A nanobody against a cyanobacterial adenylyltransferase

The target was a probable nicotinate-nucleotide adenylyltransferase from Cyanobacteriota.

Target sequence: MRIALFGTSADPPTAGHQAILCWLAERYDRVAVWAADNPFKSQQTPLQHRAQMLQLLIAEIDPQRQNIGFYQELSSHRTLETVEKAQQWGQVELTLVIGADLIEQLPRWYRIKDLLQQVQLLVIPRPGYGIEESDLARLRELGAKIAIADLTGLDVSSTAYRDRCDPEAVTPKVKAYIHQQHLYKCQDAPKEKLSIR

Starting nanobody, numbered sequentially along the chain: QVQLQESGGGLVQAGGSLRLSCAASAATDNIYTMGWYRQAPGKERAAAAAASSAGSTTAADSVKGRFTISRDNAKNTVYLQMNSLKPEDTAVYYCAAMFFGSSRIDYWGQGTQVTVSS

Structure prediction before any mutation:
Amino acid sequence: MRIALFGTSADPPTAGHQAILCWLAERYDRVAVWAADNPFKSQQTPLQHRAQMLQLLIAEIDPQRQNIGFYQELSSHRTLETVEKAQQWGQVELTLVIGADLIEQLPRWYRIKDLLQQVQLLVIPRPGYGIEESDLARLRELGAKIAIADLTGLDVSSTAYRDRCDPEAVTPKVKAYIHQQHLYKCQDAPKEKLSIR
Amino acid sequence: QVQLQESGGGLVQAGGSLRLSCAASAATDNIYTMGWYRQAPGKERAAAAAASSAGSTTAADSVKGRFTISRDNAKNTVYLQMNSLKPEDTAVYYCAAMFFGSSRIDYWGQGTQVTVSS
Repeated sequence: MRIALFGTSADPPTAGHQAILCWLAERYDRVAVWAADNPFKSQQTPLQHRAQMLQLLIAEIDPQRQNIGFYQELSSHRTLETVEKAQQWGQVELTLVIGADLIEQLPRWYRIKDLLQQVQLLVIPRPGYGIEESDLARLRELGAKIAIADLTGLDVSSTAYRDRCDPEAVTPKVKAYIHQQHLYKCQDAPKEKLSIR
Repeated sequence: QVQLQESGGGLVQAGGSLRLSCAASAATDNIYTMGWYRQAPGKERAAAAAASSAGSTTAADSVKGRFTISRDNAKNTVYLQMNSLKPEDTAVYYCAAMFFGSSRIDYWGQGTQVTVSS
């Protein structure tokens, strides 16, 4: 069973996140999603809301994708712990999905060689973050098996709902949830990018 | 194991300034983010400001424009310049460090008291 592991802060989750999830669902037997935390983000929407919005995002995919699941129990202090939890699901081939912004730092992750022995890496390209062959070569020397996602034709930008209140940035049920819970006022400070950490 | 050494706390009048510093004692290249949390009386500990080793910074809205965070990577030291201090800035300030690839704080300092009098 080939499983894609996709942790994201998704603040809020957007049509771009949904497009990536659909792309993964066509290529893997299962896509396992969780809401990631960043303890230094003081203005981060509470985890309970981000988790709920991710679940709404997944549920409103049309046609429905039965192989995309939400697994908040995968959220862990370290990515190696997440991978060890997923290994307990049986005979699995794990792919860790990461944004291109993490490539340069990845060699410094906790027990990175042990992590790379247990997963393949799938890199999601991101605007403003080049993928340098020297960084990929360094990861391969550490034992990485790396693929770069070809997202040609997908709008995967987590642009600017918080900045511009663009209703096209979020999916219908997430948008309704945002309004019902009074999240993300139009004057709020900008942030968010696709991230698995 | 990393230990975080905080300094610079104390008592100051409203409108005054303080500078906090925090040094990681068992220096390592693995510290991605260093920053400050604060816990006011009766409140939960909350992030105040942080700096990554790549130079990115964040700050809580309540302190933007008044607090400036800076970092010396060679010394594994983070500084918090606190200007225009208000009584509501009264709190215990905790240094915190997060390693690359972590989603939780890896190390906490002991805390330093900041008291802003009217």

All structures and effects described here were computed by prediction rather than measured.

The first mutant changed Ser102 to Gln in the binder's CDR3 loop, and was predicted to bind much more weakly. The serine had made a hydrogen bond to the target's Arg78, whereas the mutant could not be placed reliably on the target. Glutamine also forms hydrogen bonds, but its longer reach may have been a poor match for a partner so close. The starting design remained the running best.

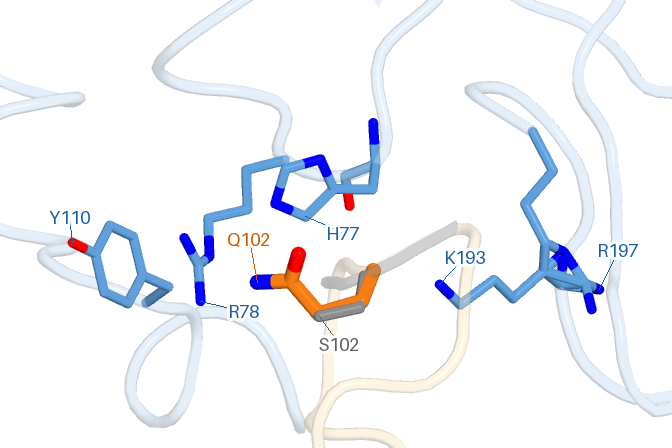
Ser102 to Gln is shown with the old side chain in gray, the new one in orange and target residues, including His77 and Arg78, in blue. Throughout, dashed lines are the polar contacts of just the one model drawn; the text counts only contacts that most of the models share.

Swapping Met98 to Gln, also in CDR3, gave a predicted loss. Methionine had rested against the target's Pro39 and Phe40, and with glutamine the binding position became uncertain. A polar amide may have been a less favorable partner for those nonpolar rings, at least in this sequence. The swap was set aside.

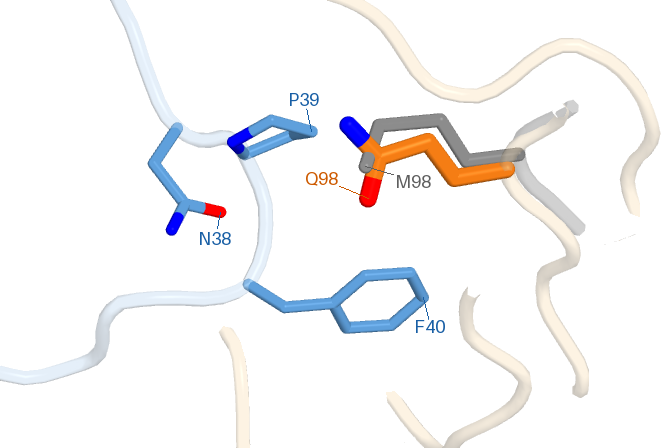
Met98 to Gln is shown near the target's Asn38, Pro39 and Phe40.

The CDR3 swap of Ser103 to Thr was predicted to be helpful, and this mutant became the running best. Like serine, threonine hydrogen-bonded to the backbone of the target's Ser76 and shared a main-chain hydrogen bond with its His77. Elsewhere, the binder's Asp61 lost contact with the target's Gln43, and its Gly101 lost a backbone hydrogen bond to the target's Arg197. The contacts therefore did not explain the gain, although a branched side chain that retained the hydroxyl may have steadied the loop.

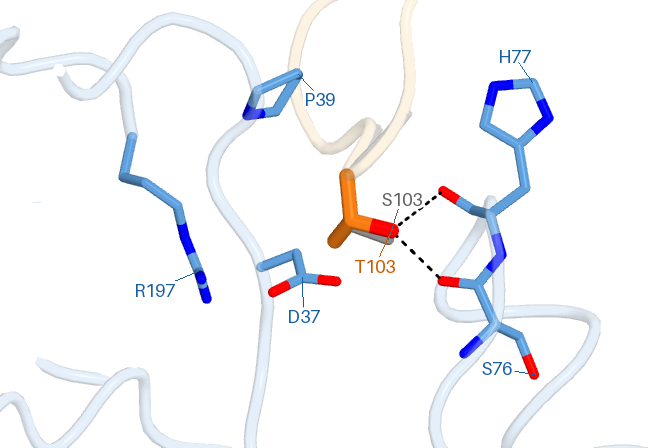
Ser103 to Thr is shown with the target's Asp37, Pro39, Ser76, His77 and Arg197.

Changing Asp106 to Arg in CDR3 brought a large predicted loss. Aspartate had formed a hydrogen bond with the target's His77 and a salt bridge with its Arg78, while the mutant had no dependable binding position. Reversing the charge probably replaced attraction to Arg78 with repulsion, besides adding bulk. Asp106 stayed.

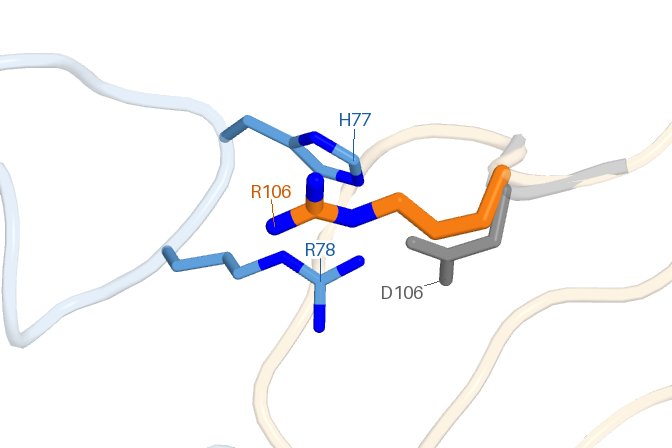
Asp106 to Arg is shown beside the target's His77 and Arg78, with the mutant laid onto the earlier design's pose.

A mutant carrying Arg104 to Asn in CDR3 was predicted to bind more weakly than the running best. Arginine had lain against the target's His77. Asparagine preserved that contact and even added a hydrogen bond to His77 involving the backbone, so the contacts alone did not account for the loss. Arginine's length or charge may have mattered more than the new bond, and it was retained.

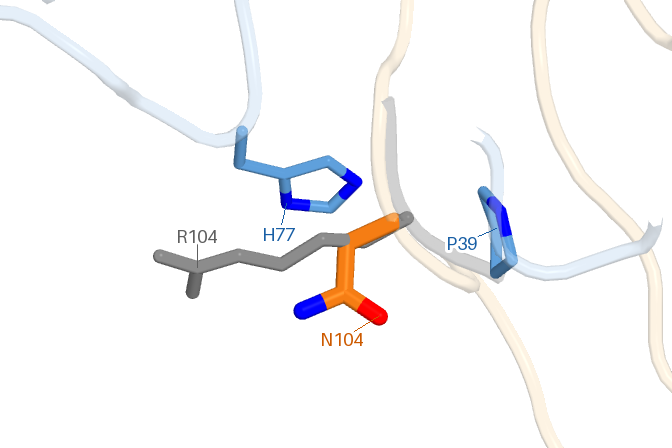
Arg104 to Asn is shown near the target's Pro39 and His77.

Thr58 to Asn in CDR2, combined with Met98 to Gln in CDR3, produced a predicted gain, and both swaps entered the running best. Threonine had only grazed the target's Phe40, and asparagine grazed both Phe40 and the neighboring Lys41. Gln98 now lay against the target's Pro39 and Phe40 as methionine had, and the binder's Asp61 regained its contact with the target's Gln43. Glutamine had been predicted to be harmful when tried alone, but this mutant carried Thr103 as well as Asn58. Its effect apparently depended on context, and neither swap could be given the credit.

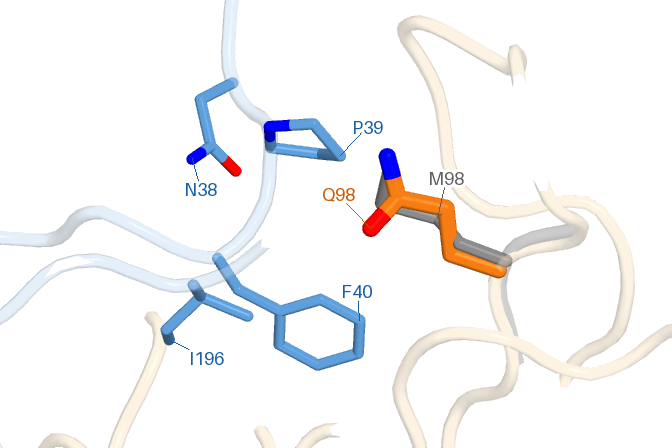
Met98 to Gln is shown with the target's Asn38, Pro39, Phe40 and Ile196.

Replacing Ala59 with Ile in CDR2 was predicted to be harmless, with no clear benefit. Alanine had brushed the target's Ser42, and isoleucine brushed Ser42 and Gln43 without settling against either. Extra hydrocarbon presumably found little to bury at this polar edge. The running best kept alanine.

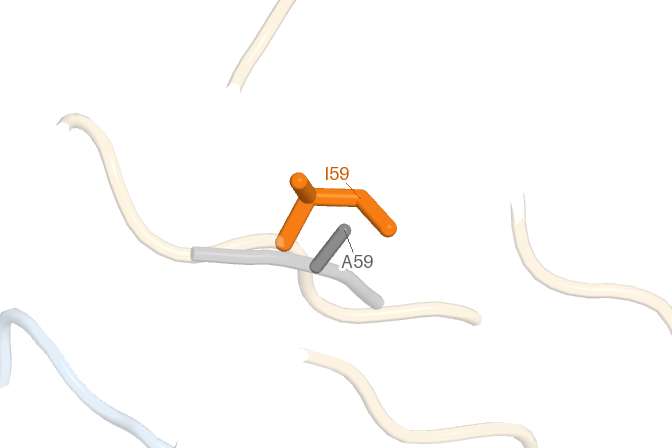
Ala59 to Ile is shown, with no target residue close enough to be drawn.

With Phe99 to Glu in CDR3, the nanobody was predicted to bind more tightly. Phenylalanine had made only glancing contact with the target's Arg78, whereas glutamate formed a salt bridge with it. Exchanging a little-used ring for a complementary charge was the likely source of the gain, in keeping with the predicted cost of placing arginine near Arg78 earlier. Glu99 was carried forward.

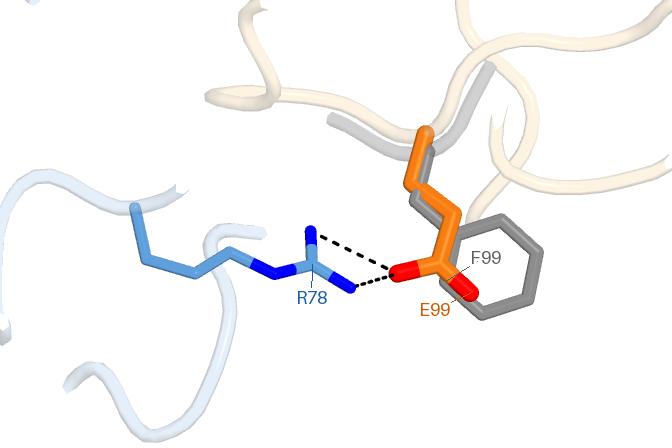
Phe99 to Glu is shown beside the target's Arg78.

The swap of Arg104 to Lys left predicted binding essentially unchanged. Lysine leaned on the target's His77 just as arginine had. Taken with the asparagine mutant, this suggested that a long, positively charged side chain suited the position and that arginine's guanidinium group was not specifically required. The running best still held Arg104.

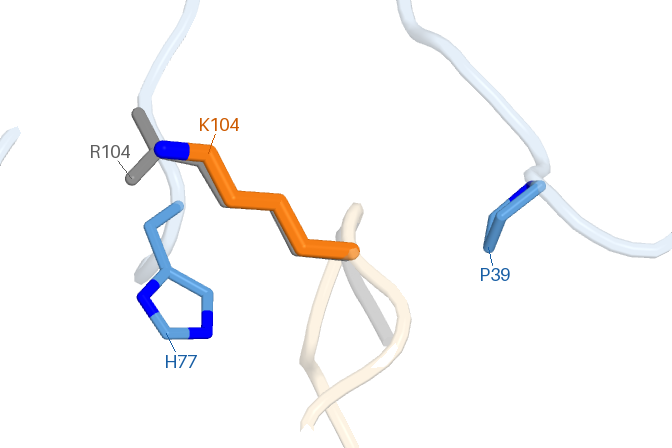
Arg104 to Lys is shown near the target's Pro39 and His77.

Tyr32 to Asp in CDR1 and Gly101 to Ala in CDR3 were together predicted to be helpful, giving a new running best. Tyrosine had skimmed the target's Gln105, and aspartate made no lasting contact with the target. Glycine had lightly touched the target's His77, Arg78, Thr79, Gln105, Trp109 and Arg197, whereas alanine sat firmly against Trp109. A methyl group on an indole ring, along with a less flexible loop, offered a plausible explanation. Neither swap was tested alone, however, so the gain belonged to the pair.

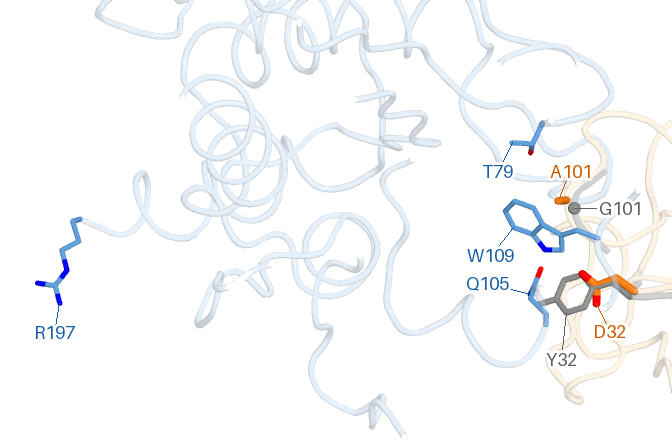
Gly101 to Ala and Tyr32 to Asp are shown with the target's Thr79, Gln105, Trp109 and Arg197.

A mutant combining Gly35 to Arg in CDR1 with Ala59 to Asp in CDR2 showed a large predicted loss. Glycine had been in slight contact with the target's Phe40. Arginine pressed against that ring and hydrogen-bonded to the backbone of the target's Ser195, while position 59 traded a faint contact with the target's Ser42 for one with Ile196. The whole nanobody shifted. Its Thr33 and Tyr37 left Phe40 for the target's Leu194 and Arg197, respectively, and Tyr37 exchanged its hydrogen bond to the Pro39 backbone for one to the Arg197 backbone. Arginine may have crowded the space that received Phe40, although the new aspartate could also have contributed. Both swaps were dropped.

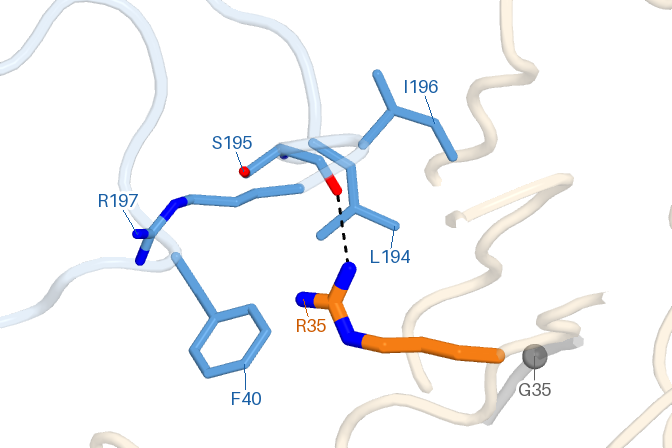
Gly35 to Arg is shown with the target's Phe40, Leu194, Ser195, Ile196 and Arg197, with the old binder laid onto the new pose.

Ala96 to Asp, at the base of CDR3, was predicted to be very harmful. Alanine's methyl group had fitted against the target's Phe40, and no trustworthy arrangement of the complex emerged for the mutant. A carboxylate enclosed beside that ring would probably have lost its surrounding water without finding a compensating partner. Alanine was kept.

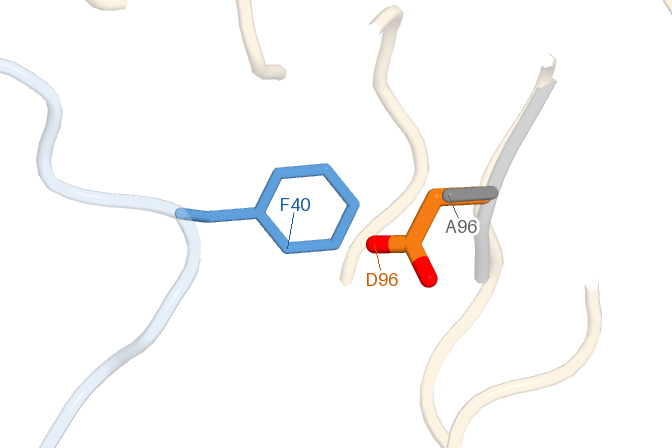
Ala96 to Asp is shown beside the target's Phe40, with the mutant laid onto the earlier design's pose.

When Phe100 to Trp and Ile105 to Leu were made together in CDR3, the nanobody was predicted to bind far more weakly. Phenylalanine had lain along the target's Gln105 and Arg108, and isoleucine against its Pro39 and Phe40. The mutant's position on the target was too uncertain for new contacts to be assigned. Both swaps preserved hydrophobic character, so a larger ring or altered branching may have spoiled the fit, but their effects could not be separated. Neither was adopted.

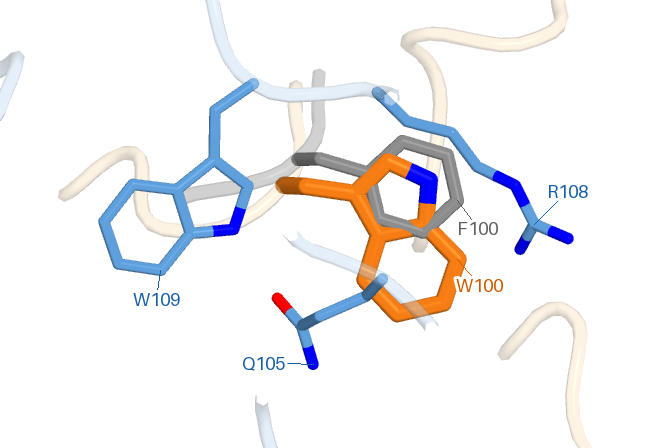
Phe100 to Trp is shown with the target's Gln105, Arg108 and Trp109.

A large predicted loss followed the swap of Arg104 to Gly. Where arginine had rested on the target's His77, glycine scarcely reached His77 or Pro39. Removing the side chain gave up that packing and the charge, and may also have loosened CDR3. This fitted the trend at the position, where lysine matched arginine in the predictions, asparagine fell short and glycine fell much further. Arginine again stayed.

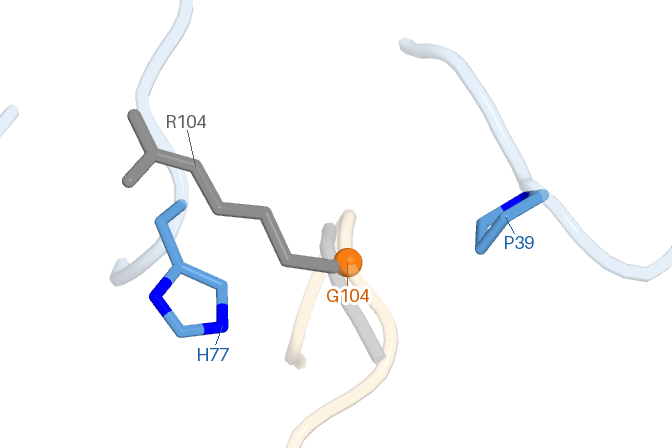
Arg104 to Gly is shown near the target's Pro39 and His77.

Changing Ala97 to Tyr in CDR3 was predicted to be neutral. Alanine had been at the very edge of contact with the target's Phe40, and tyrosine made no consistent contact with the target. Unlike its neighbors at 96 and 98, this side chain probably pointed away from the interface. The running best was unchanged.

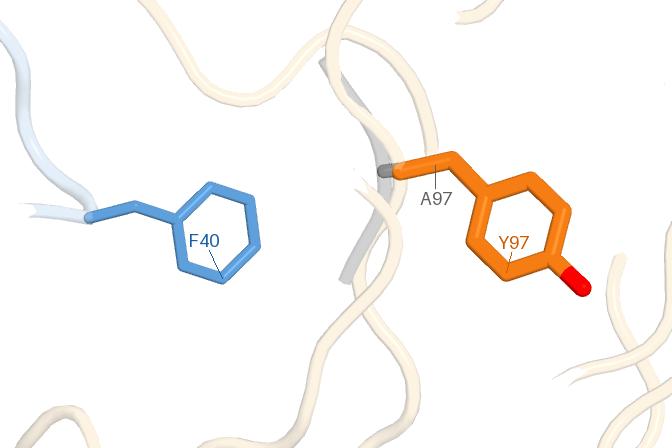
Ala97 to Tyr is shown with the target's Phe40.

The best design overall carried Tyr32 to Asp, Thr58 to Asn, Met98 to Gln, Phe99 to Glu, Gly101 to Ala and Ser103 to Thr. It was predicted to bind much more tightly than the starting nanobody, and its interface was modelled with confidence.

Final sequence: QVQLQESGGGLVQAGGSLRLSCAASAATDNIDTMGWYRQAPGKERAAAAAASSAGSTNAADSVKGRFTISRDNAKNTVYLQMNSLKPEDTAVYYCAAQEFASTRIDYWGQGTQVTVSS

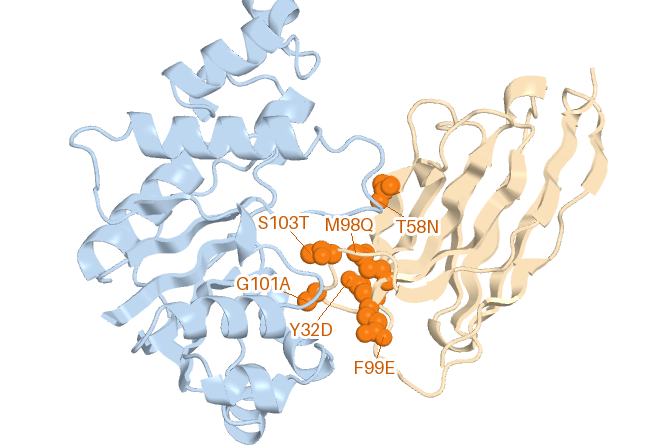
The final complex is shown with the target in pale blue, the binder in pale orange and the side chains that differ from the start as orange spheres.

The predictions favored, above all, a close fit around the target's Pro39 and Phe40. The binder's Thr33, Tyr37, Ala50, Ala96, Gln98 and Ile105 surrounded Phe40, and Tyr37 also hydrogen-bonded to the Pro39 backbone. This site appeared to want uncharged side chains, with small residues at 35 and 96. Nearby, the binder's Ala47 and Asp61 met the target's Ser42 and Gln43.

Along the target's Ser76, His77 and Arg78, the predictions favored acidic residues at binder positions 99 and 106, small hydroxyl side chains at 102 and 103, and a long basic one at 104. In the final model, Glu99 held the salt bridge to Arg78, while Ser102 and Asp106 hydrogen-bonded to His77. The binder's Phe100 and Ala101 supplied nonpolar packing against the target's Gln105, Arg108 and Trp109.

Added bulk at binder positions 59 and 97 brought no predicted benefit. The changes to avoid, by these predictions, were charge beside the target's Phe40, positive charge facing its Arg78, a longer side chain at binder position 102, a shortened one at 104, and reshaping the hydrophobic residues at 100 and 105 together.